An aspartate in a surface loop, followed directly by a glycine and a strand, marks this site on the 16S rRNA methyltransferase RsmD from Actinomycetes. The binder is a nanobody, and both chains are numbered sequentially, with no antibody numbering scheme. All structures and outcomes here are computed predictions, untested by experiment.

Target sequence: MTRLIAGRAGGRRLRVPPAGTRPTSDRVREALFNALVSRIDFEGLRVLDLYAGSGALGLEALSRGAGHVLLVESDSRAAAVVRQNIADVGLPGAVLANATVTKTLAAAPLEPYDLVLADPPYGLTDAVVDADLRALLRGWVADGSIVVLERSSRGPDTEWPQGYEPVRTRKYGETKLELAVVGSAPAATV

Starting nanobody: QVQLVESGGGLVQAGGSLRLSCAASGYDPNVRFMGWFRQAPGKEREGVAAMRLDVRFALYADSVKGRFTISRDKGKNTVYLQMDSLKPEDTATYYCAALKDSLDLSSVIQWGQGTQVTVSS

Co-folded model of the target and the binder:
Amino acid sequence: MTRLIAGRAGGRRLRVPPAGTRPTSDRVREALFNALVSRIDFEGLRVLDLYAGSGALGLEALSRGAGHVLLVESDSRAAAVVRQNIADVGLPGAVLANATVTKTLAAAPLEPYDLVLADPPYGLTDAVVDADLRALLRGWVADGSIVVLERSSRGPDTEWPQGYEPVRTRKYGETKLELAVVGSAPAATV
Amino acid sequence: QVQLVESGGGLVQAGGSLRLSCAASGYDPNVRFMGWFRQAPGKEREGVAAMRLDVRFALYADSVKGRFTISRDKGKNTVYLQMDSLKPEDTATYYCAALKDSLDLSSVIQWGQGTQVTVSS
């Protein structure tokens, strides 16, 4: 059982997808958002939830004041759960994309996102995750955007491509949360 | 429409400090950063520092890193540039700017009128 923790829909229960998708635990999501509140004013923020699962990460941001959340989930059964959770939460600004992350990121967004939350399946190769991170730099993020990866704590730390500055990694049992800031403040930029 | 008014410029000896202020009025939803540019006589206007208004993030030109600090007054629409360890080459007119995306000229939505900083040796 999972539920939103804080904000306008705090305490609201969320449906979980059928077997084959793994939601972030409430404890891990709480720890993540506690770390984020020192860095972000959520009011009006644009949030991208990649590999959304139940949508818990993106919907938590929405509950805390985000103005727009795009939830990307390729599995049709999980996407149906996300659609129901959006309706049950009842806040404006959530949009579901029932598509792969790769296909979604190949398009051009109208505006960059301020916060990216990604929970790739543990079996997804590092090469695919690296490609996603590089694709984000092509219009999906801007200087100062924050990118969060939820990964297996058993794997090596993510090798962030040029354009990201890693700022925090924390392990919570079998789960690792990695935070990076999108930065392009080279010494010569003026 | 946003209007920007700089203050705090003046004459200071090398090694000294100044704090510039930029009071903003009006509103523009496209402004994500507030920042500072400077222009010495005969040179192009260059970015100095900028900060985002919604996420804790600041950019600095390499020539000022470690010496200058950009900050914002909580609850006020005022941005500051604390300039420490000043050098004669920091002499310039300093302009506040409202910015869309980054610390560069193409991102500037609105300029202030400028305030003079002179660093004597």

That aspartate is the target's D143. At the start, binder F33 in CDR1 rests against it, and binder R52 in CDR2 hydrogen-bonds to its backbone while forming a salt bridge with target D114. CDR2 also pairs backbone to backbone with target R39 and D41.

Q: What does D54G+V55I+D101G do to the starting nanobody?

A: Predicted affinity rises sharply, and all three edits are kept. In CDR2, G54 retains the backbone bond to target D41 while removing a negative charge near target D114. I55 extends valine's contact with target I146 to D114 and G144. In CDR3, position 101 gives up a faint touch on target D143. Less repulsion and fuller packing are plausible reasons, though no edit can be credited alone.

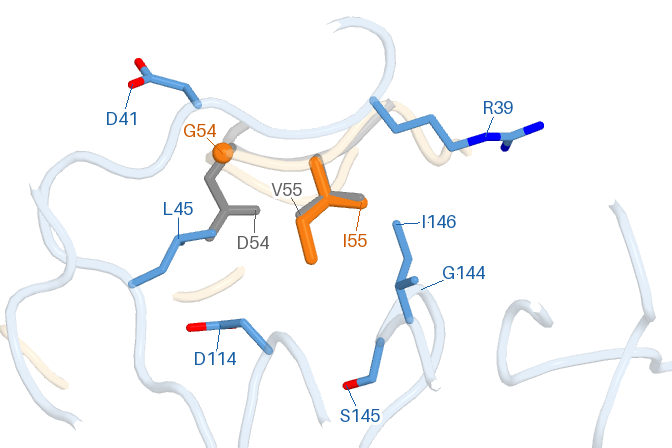
V55I and D54G, with old side chains in gray, new in orange, and target residues including D41, D114 and I146 in blue. Throughout, dashed lines are the polar contacts of just the one model drawn; some don't hold up in repeat predictions, and the text doesn't count them.

Q: How does R32P fare?

A: This candidate ranks lower and is dropped. The CDR1 arginine forms a salt bridge with target E111 and leans on P112. Proline, uncharged and much shorter, makes no lasting contact.

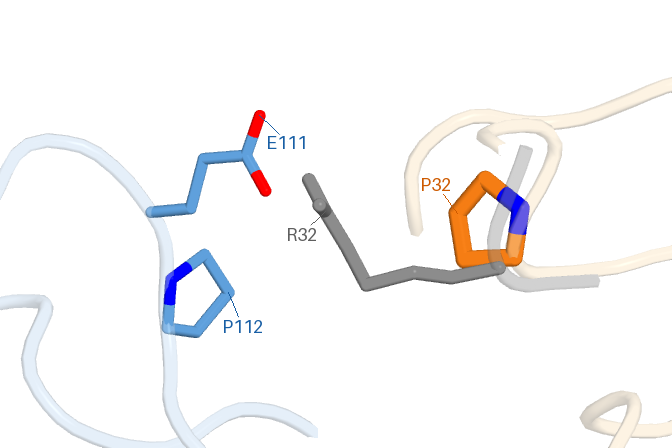
R32P beside target E111 and P112.

Q: What follows from M34Y+G54Y+F57Y?

A: The edits are expected to enhance affinity and are carried forward. Y54 keeps the backbone bond and adds a ring against target E43, G44 and L45. Y57 meets the same residues as phenylalanine, and position 34 stays off the interface. Binder P29 now reaches target E111, while binder R32 moves its salt bridge from E111 to D114, near the target's positive R46. The new surface at 54 may explain the gain, but it is not isolated.

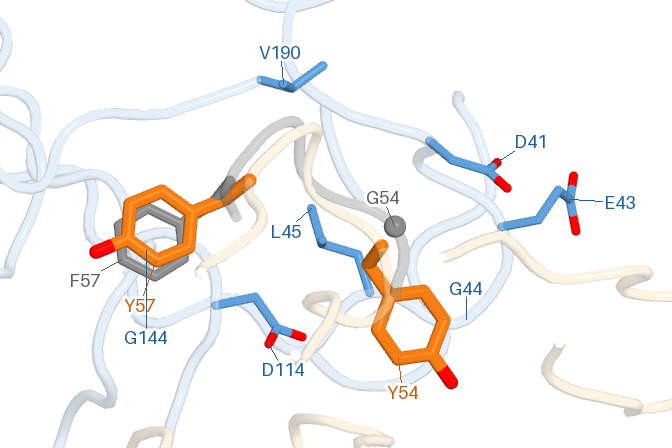
F57Y and G54Y with target E43, G44, L45 and G144.

Q: What about N30P+F33L+S102G?

A: Predicted affinity falls steeply, so the edits are discarded. Binder N30 lies against target E111, and binder F33 and S102 against D143, with the serine also donating a hydrogen bond. Their replacements only graze the target. Loosening CDR1 and CDR3 together probably accounts for the loss.

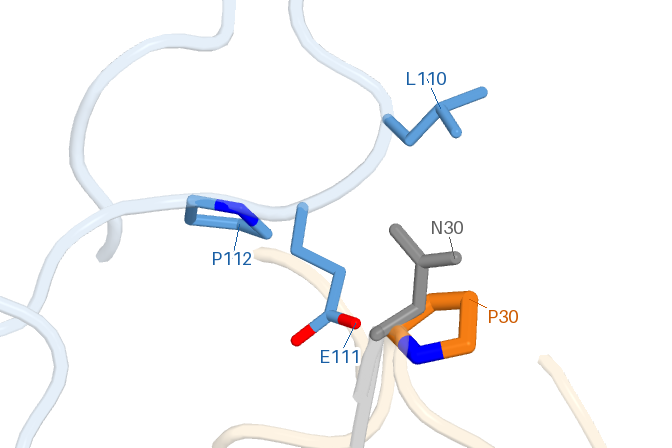
N30P near target L110, E111 and P112.

Q: Where does Y57V rank?

A: Far lower than the best design so far. The tyrosine covers target D143, G144 and V181, whereas the valine candidate cannot be placed reliably on the target. Glycine leaves the target backbone open to a broad side chain, and valine may be too short to cover it.

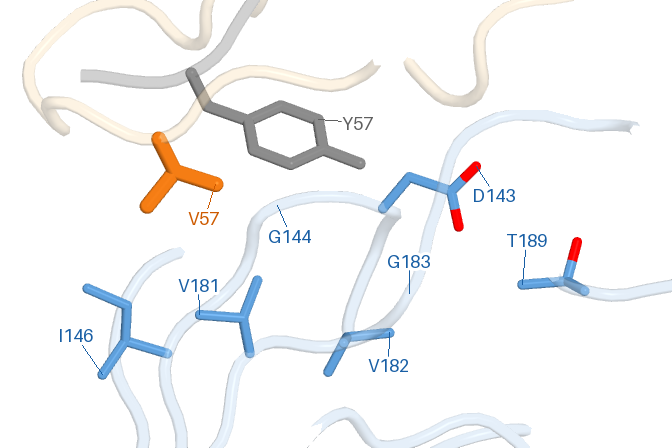
Y57V with target D143, G144 and V181.

Q: What is the effect of R56I?

A: The candidate is expected to be a stronger binder and becomes the best design so far. Both residues bond through their backbone to target R39, but isoleucine also nestles against that arginine, which may supply some extra nonpolar contact.

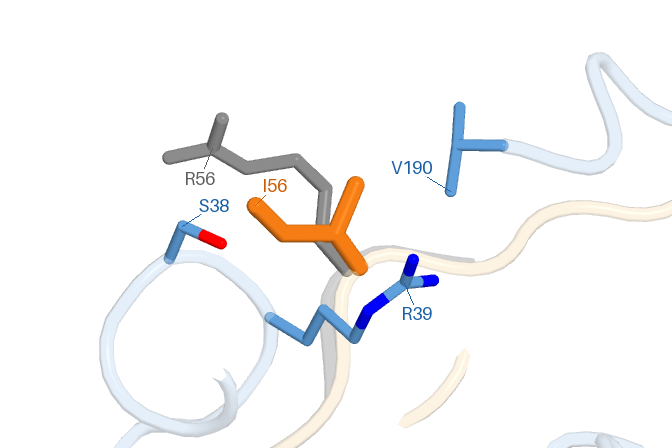
R56I beside target S38 and R39.

Q: How does R32G compare?

A: It is expected to reduce affinity greatly, and arginine stays. Glycine loses the salt bridge to target D114, a hydrogen bond to the P112 backbone and contact with A142. Binder P29, N30 and K100 lose their target contacts too, suggesting that R32 steadies the surrounding loops.

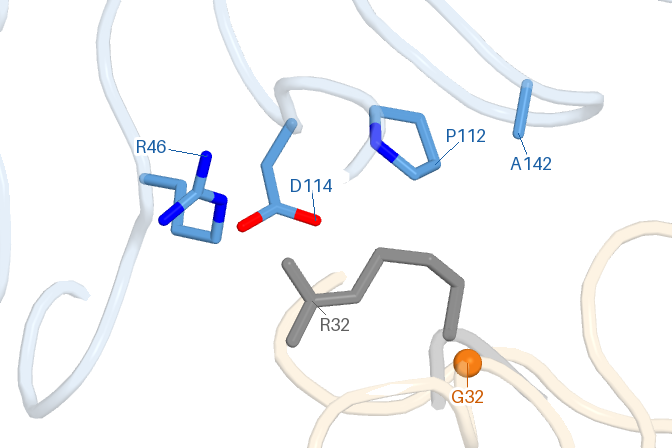
R32G among target R46, P112, D114 and A142.

Q: What happens with Y57H?

A: The candidate ranks much lower and is set aside. Histidine keeps contact with target G144 but not D143 or V181, and binder S102 loses its hydrogen bond to D143. A smaller, more polar ring seems a poor substitute here.

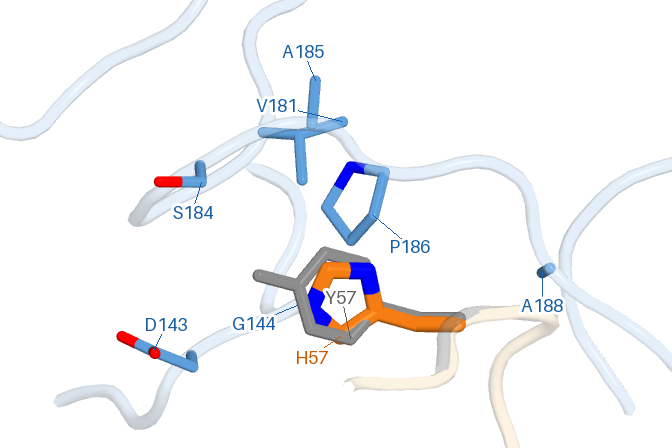
Y57H with target D143, G144 and V181.

Q: What does G101S change?

A: Predicted affinity rises, and serine is kept. By now G101 makes a backbone hydrogen bond with target D143, and S101 makes the same one, so the contacts do not explain the gain. Serine is less flexible and might help hold CDR3 in shape.

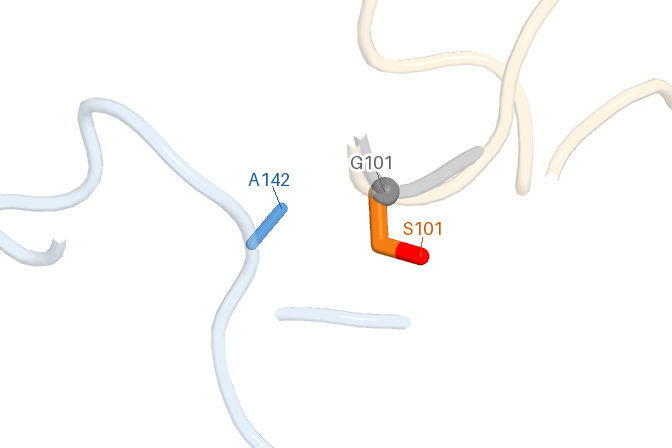
G101S next to target A142.

Q: How does I55Y fare?

A: A far weaker binder is expected, so I55 remains. Isoleucine sits against target D114, while the tyrosine candidate has no dependable binding arrangement to inspect. The ring may be too bulky for this spot.

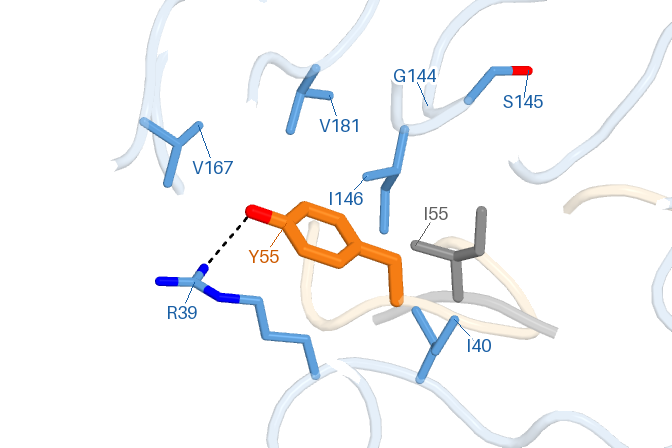
I55Y with target I40, G144, S145 and I146.

Q: What comes of N30K+L53I+Y54I?

A: This candidate ranks far lower and is not kept. K30 only brushes target E111, where asparagine sits snugly, and position 53 loses a marginal contact with target D114. I54 holds on to target D41 and L45 but leaves E43 and G44 uncovered. Binder P29 and R32 also shed contacts, as does R52 with target S145, so the cause may be shared.

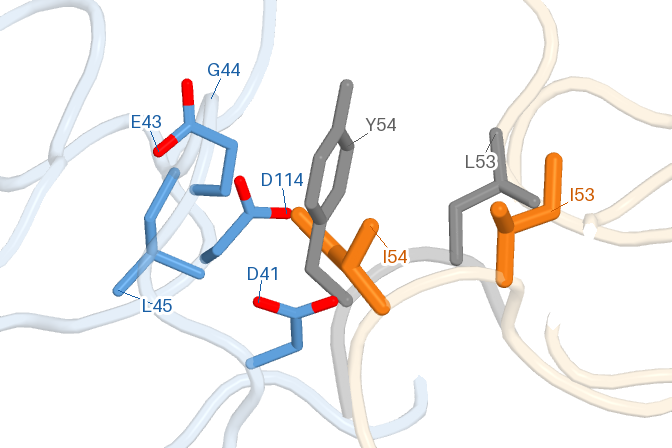
Y54I and L53I with target D41, E43, G44, L45 and D114.

Q: And S101N?

A: Predicted affinity falls, and serine stays. Asparagine touches target A142 and bonds to the D143 backbone, and binder I55 gains contact with target S145. However, the backbone-to-backbone bond with D143 disappears, along with the bond from binder S102. The new contacts apparently do not repay that loss.

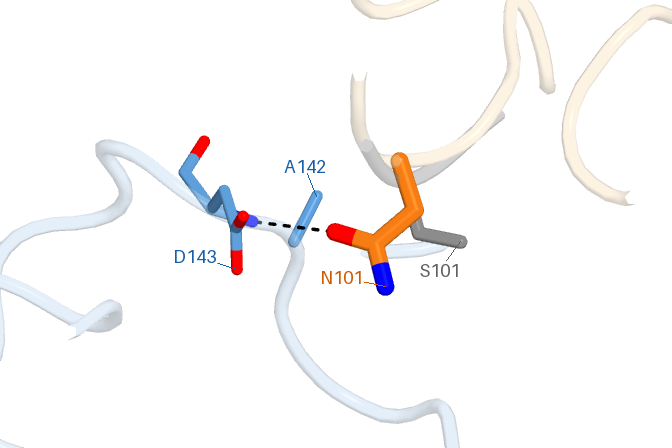
S101N beside target A142 and D143.

Q: Where does Y57L rank?

A: Lower than the best design so far, which keeps its tyrosine. Leucine merely skims target D143 and G144 and misses V181. Binder Y54 and I55 shift their contacts, and S102 again loses its bond to D143. Hydrophobic bulk seems to replace a broad ring only in part.

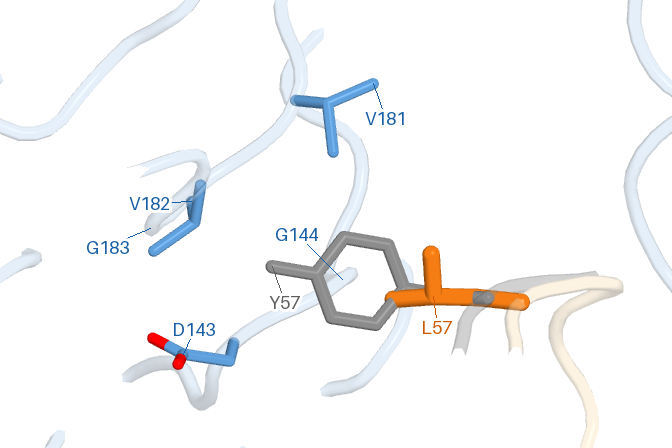
Y57L with target D143, G144 and V181.

Q: What does K100S+S101G+S102D do?

A: The edits are expected to reduce affinity markedly and are dropped. Position 100 leaves target P112, position 101 loses its backbone bond to D143, and D102 replaces hydrogen bonds to target D143 and S184 with a negative charge beside D143. Binder N30 and R32 also lose some packing. Repulsion and lost bonds probably both contribute.

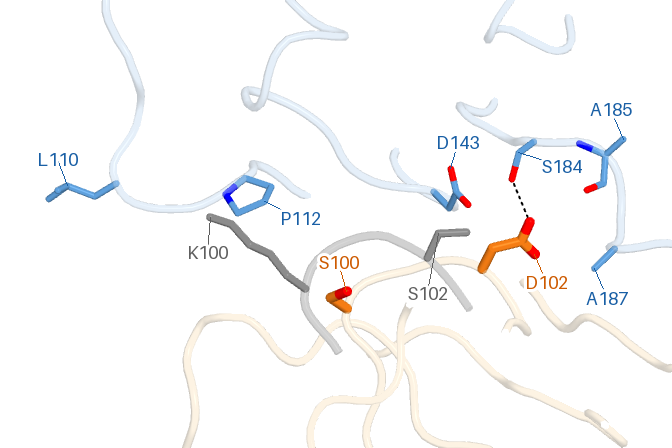
S102D and K100S with target P112, D143 and S184.

Q: How does Y54Q compare?

A: Predicted affinity falls a long way, so tyrosine is retained. Glutamine keeps the target D41 and L45 contacts and adds hydrogen bonds to the D41 and E43 backbones, but no longer lies across E43 and G44. Binder P29 and R32 lose packing, although R32 gains a bond to target P112. Ring coverage appears to matter more here than added hydrogen bonds.

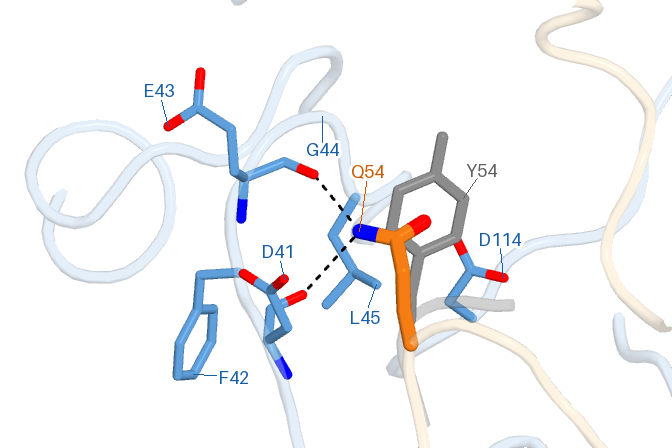
Y54Q with target D41, E43, G44 and L45.

Q: What is the effect of I56R?

A: The candidate ranks about level, and I56 stays. Arginine preserves the backbone bond to target R39 and gives up the packing against it. The contacts do not explain why undoing an earlier gain is neutral, so the advantage of isoleucine is uncertain and may depend on context.

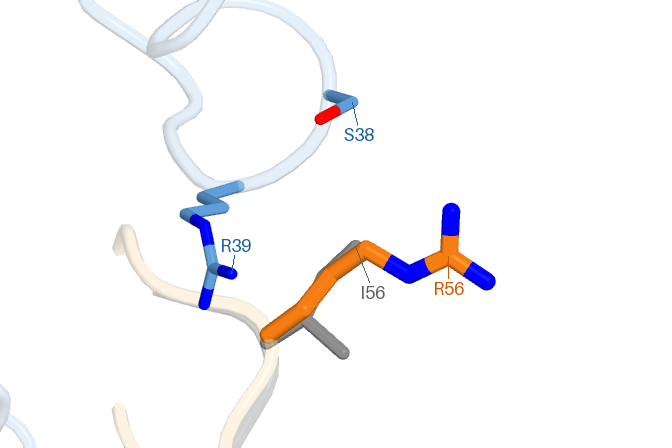
I56R beside target S38 and R39.

The best design overall is the candidate made by G101S. It carries M34Y+D54Y+V55I+R56I+F57Y+D101S relative to the start, ranks far higher and has a confidently predicted interface.

Final nanobody: QVQLVESGGGLVQAGGSLRLSCAASGYDPNVRFYGWFRQAPGKEREGVAAMRLYIIYALYADSVKGRFTISRDKGKNTVYLQMDSLKPEDTATYYCAALKSSLDLSSVIQWGQGTQVTVSS

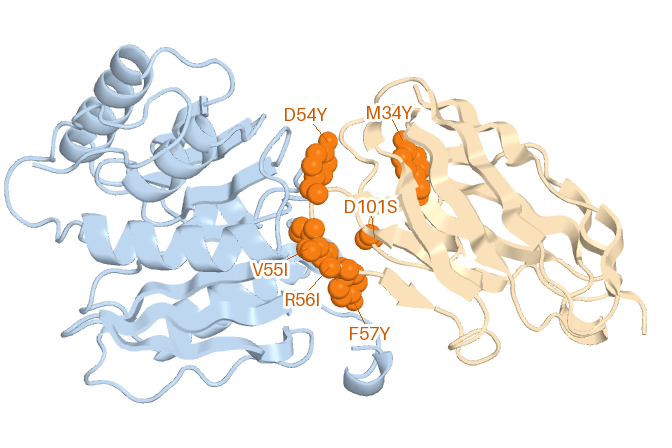
The whole final complex, with the target in pale blue, the binder in pale orange and side chains that differ from the start as orange spheres.

Against this largely acidic site, the predictions favor an interface centred on CDR2. It needs a broad aromatic ring at binder position 54, over target E43, G44 and L45, and another at 57, over target D143, G144 and V181. Between them, isoleucine suits 55, while 56 bonds through its backbone to target R39 and accepts isoleucine or arginine. Binder arginines at 32 and 52 pair with target D114, although only 32 is tested by editing.

Around target D143, the predictions favor keeping binder F33 and small, hydrogen-bonding serines at 101 and 102, with binder N30 and K100 against target E111 and P112. Apart from 101, the evidence for these positions comes from combined edits. The things to avoid are glycine or proline at 32, glutamine at 54, tyrosine at 55, smaller side chains at 57, asparagine at 101 and, probably, negative charges next to target D114 or D143.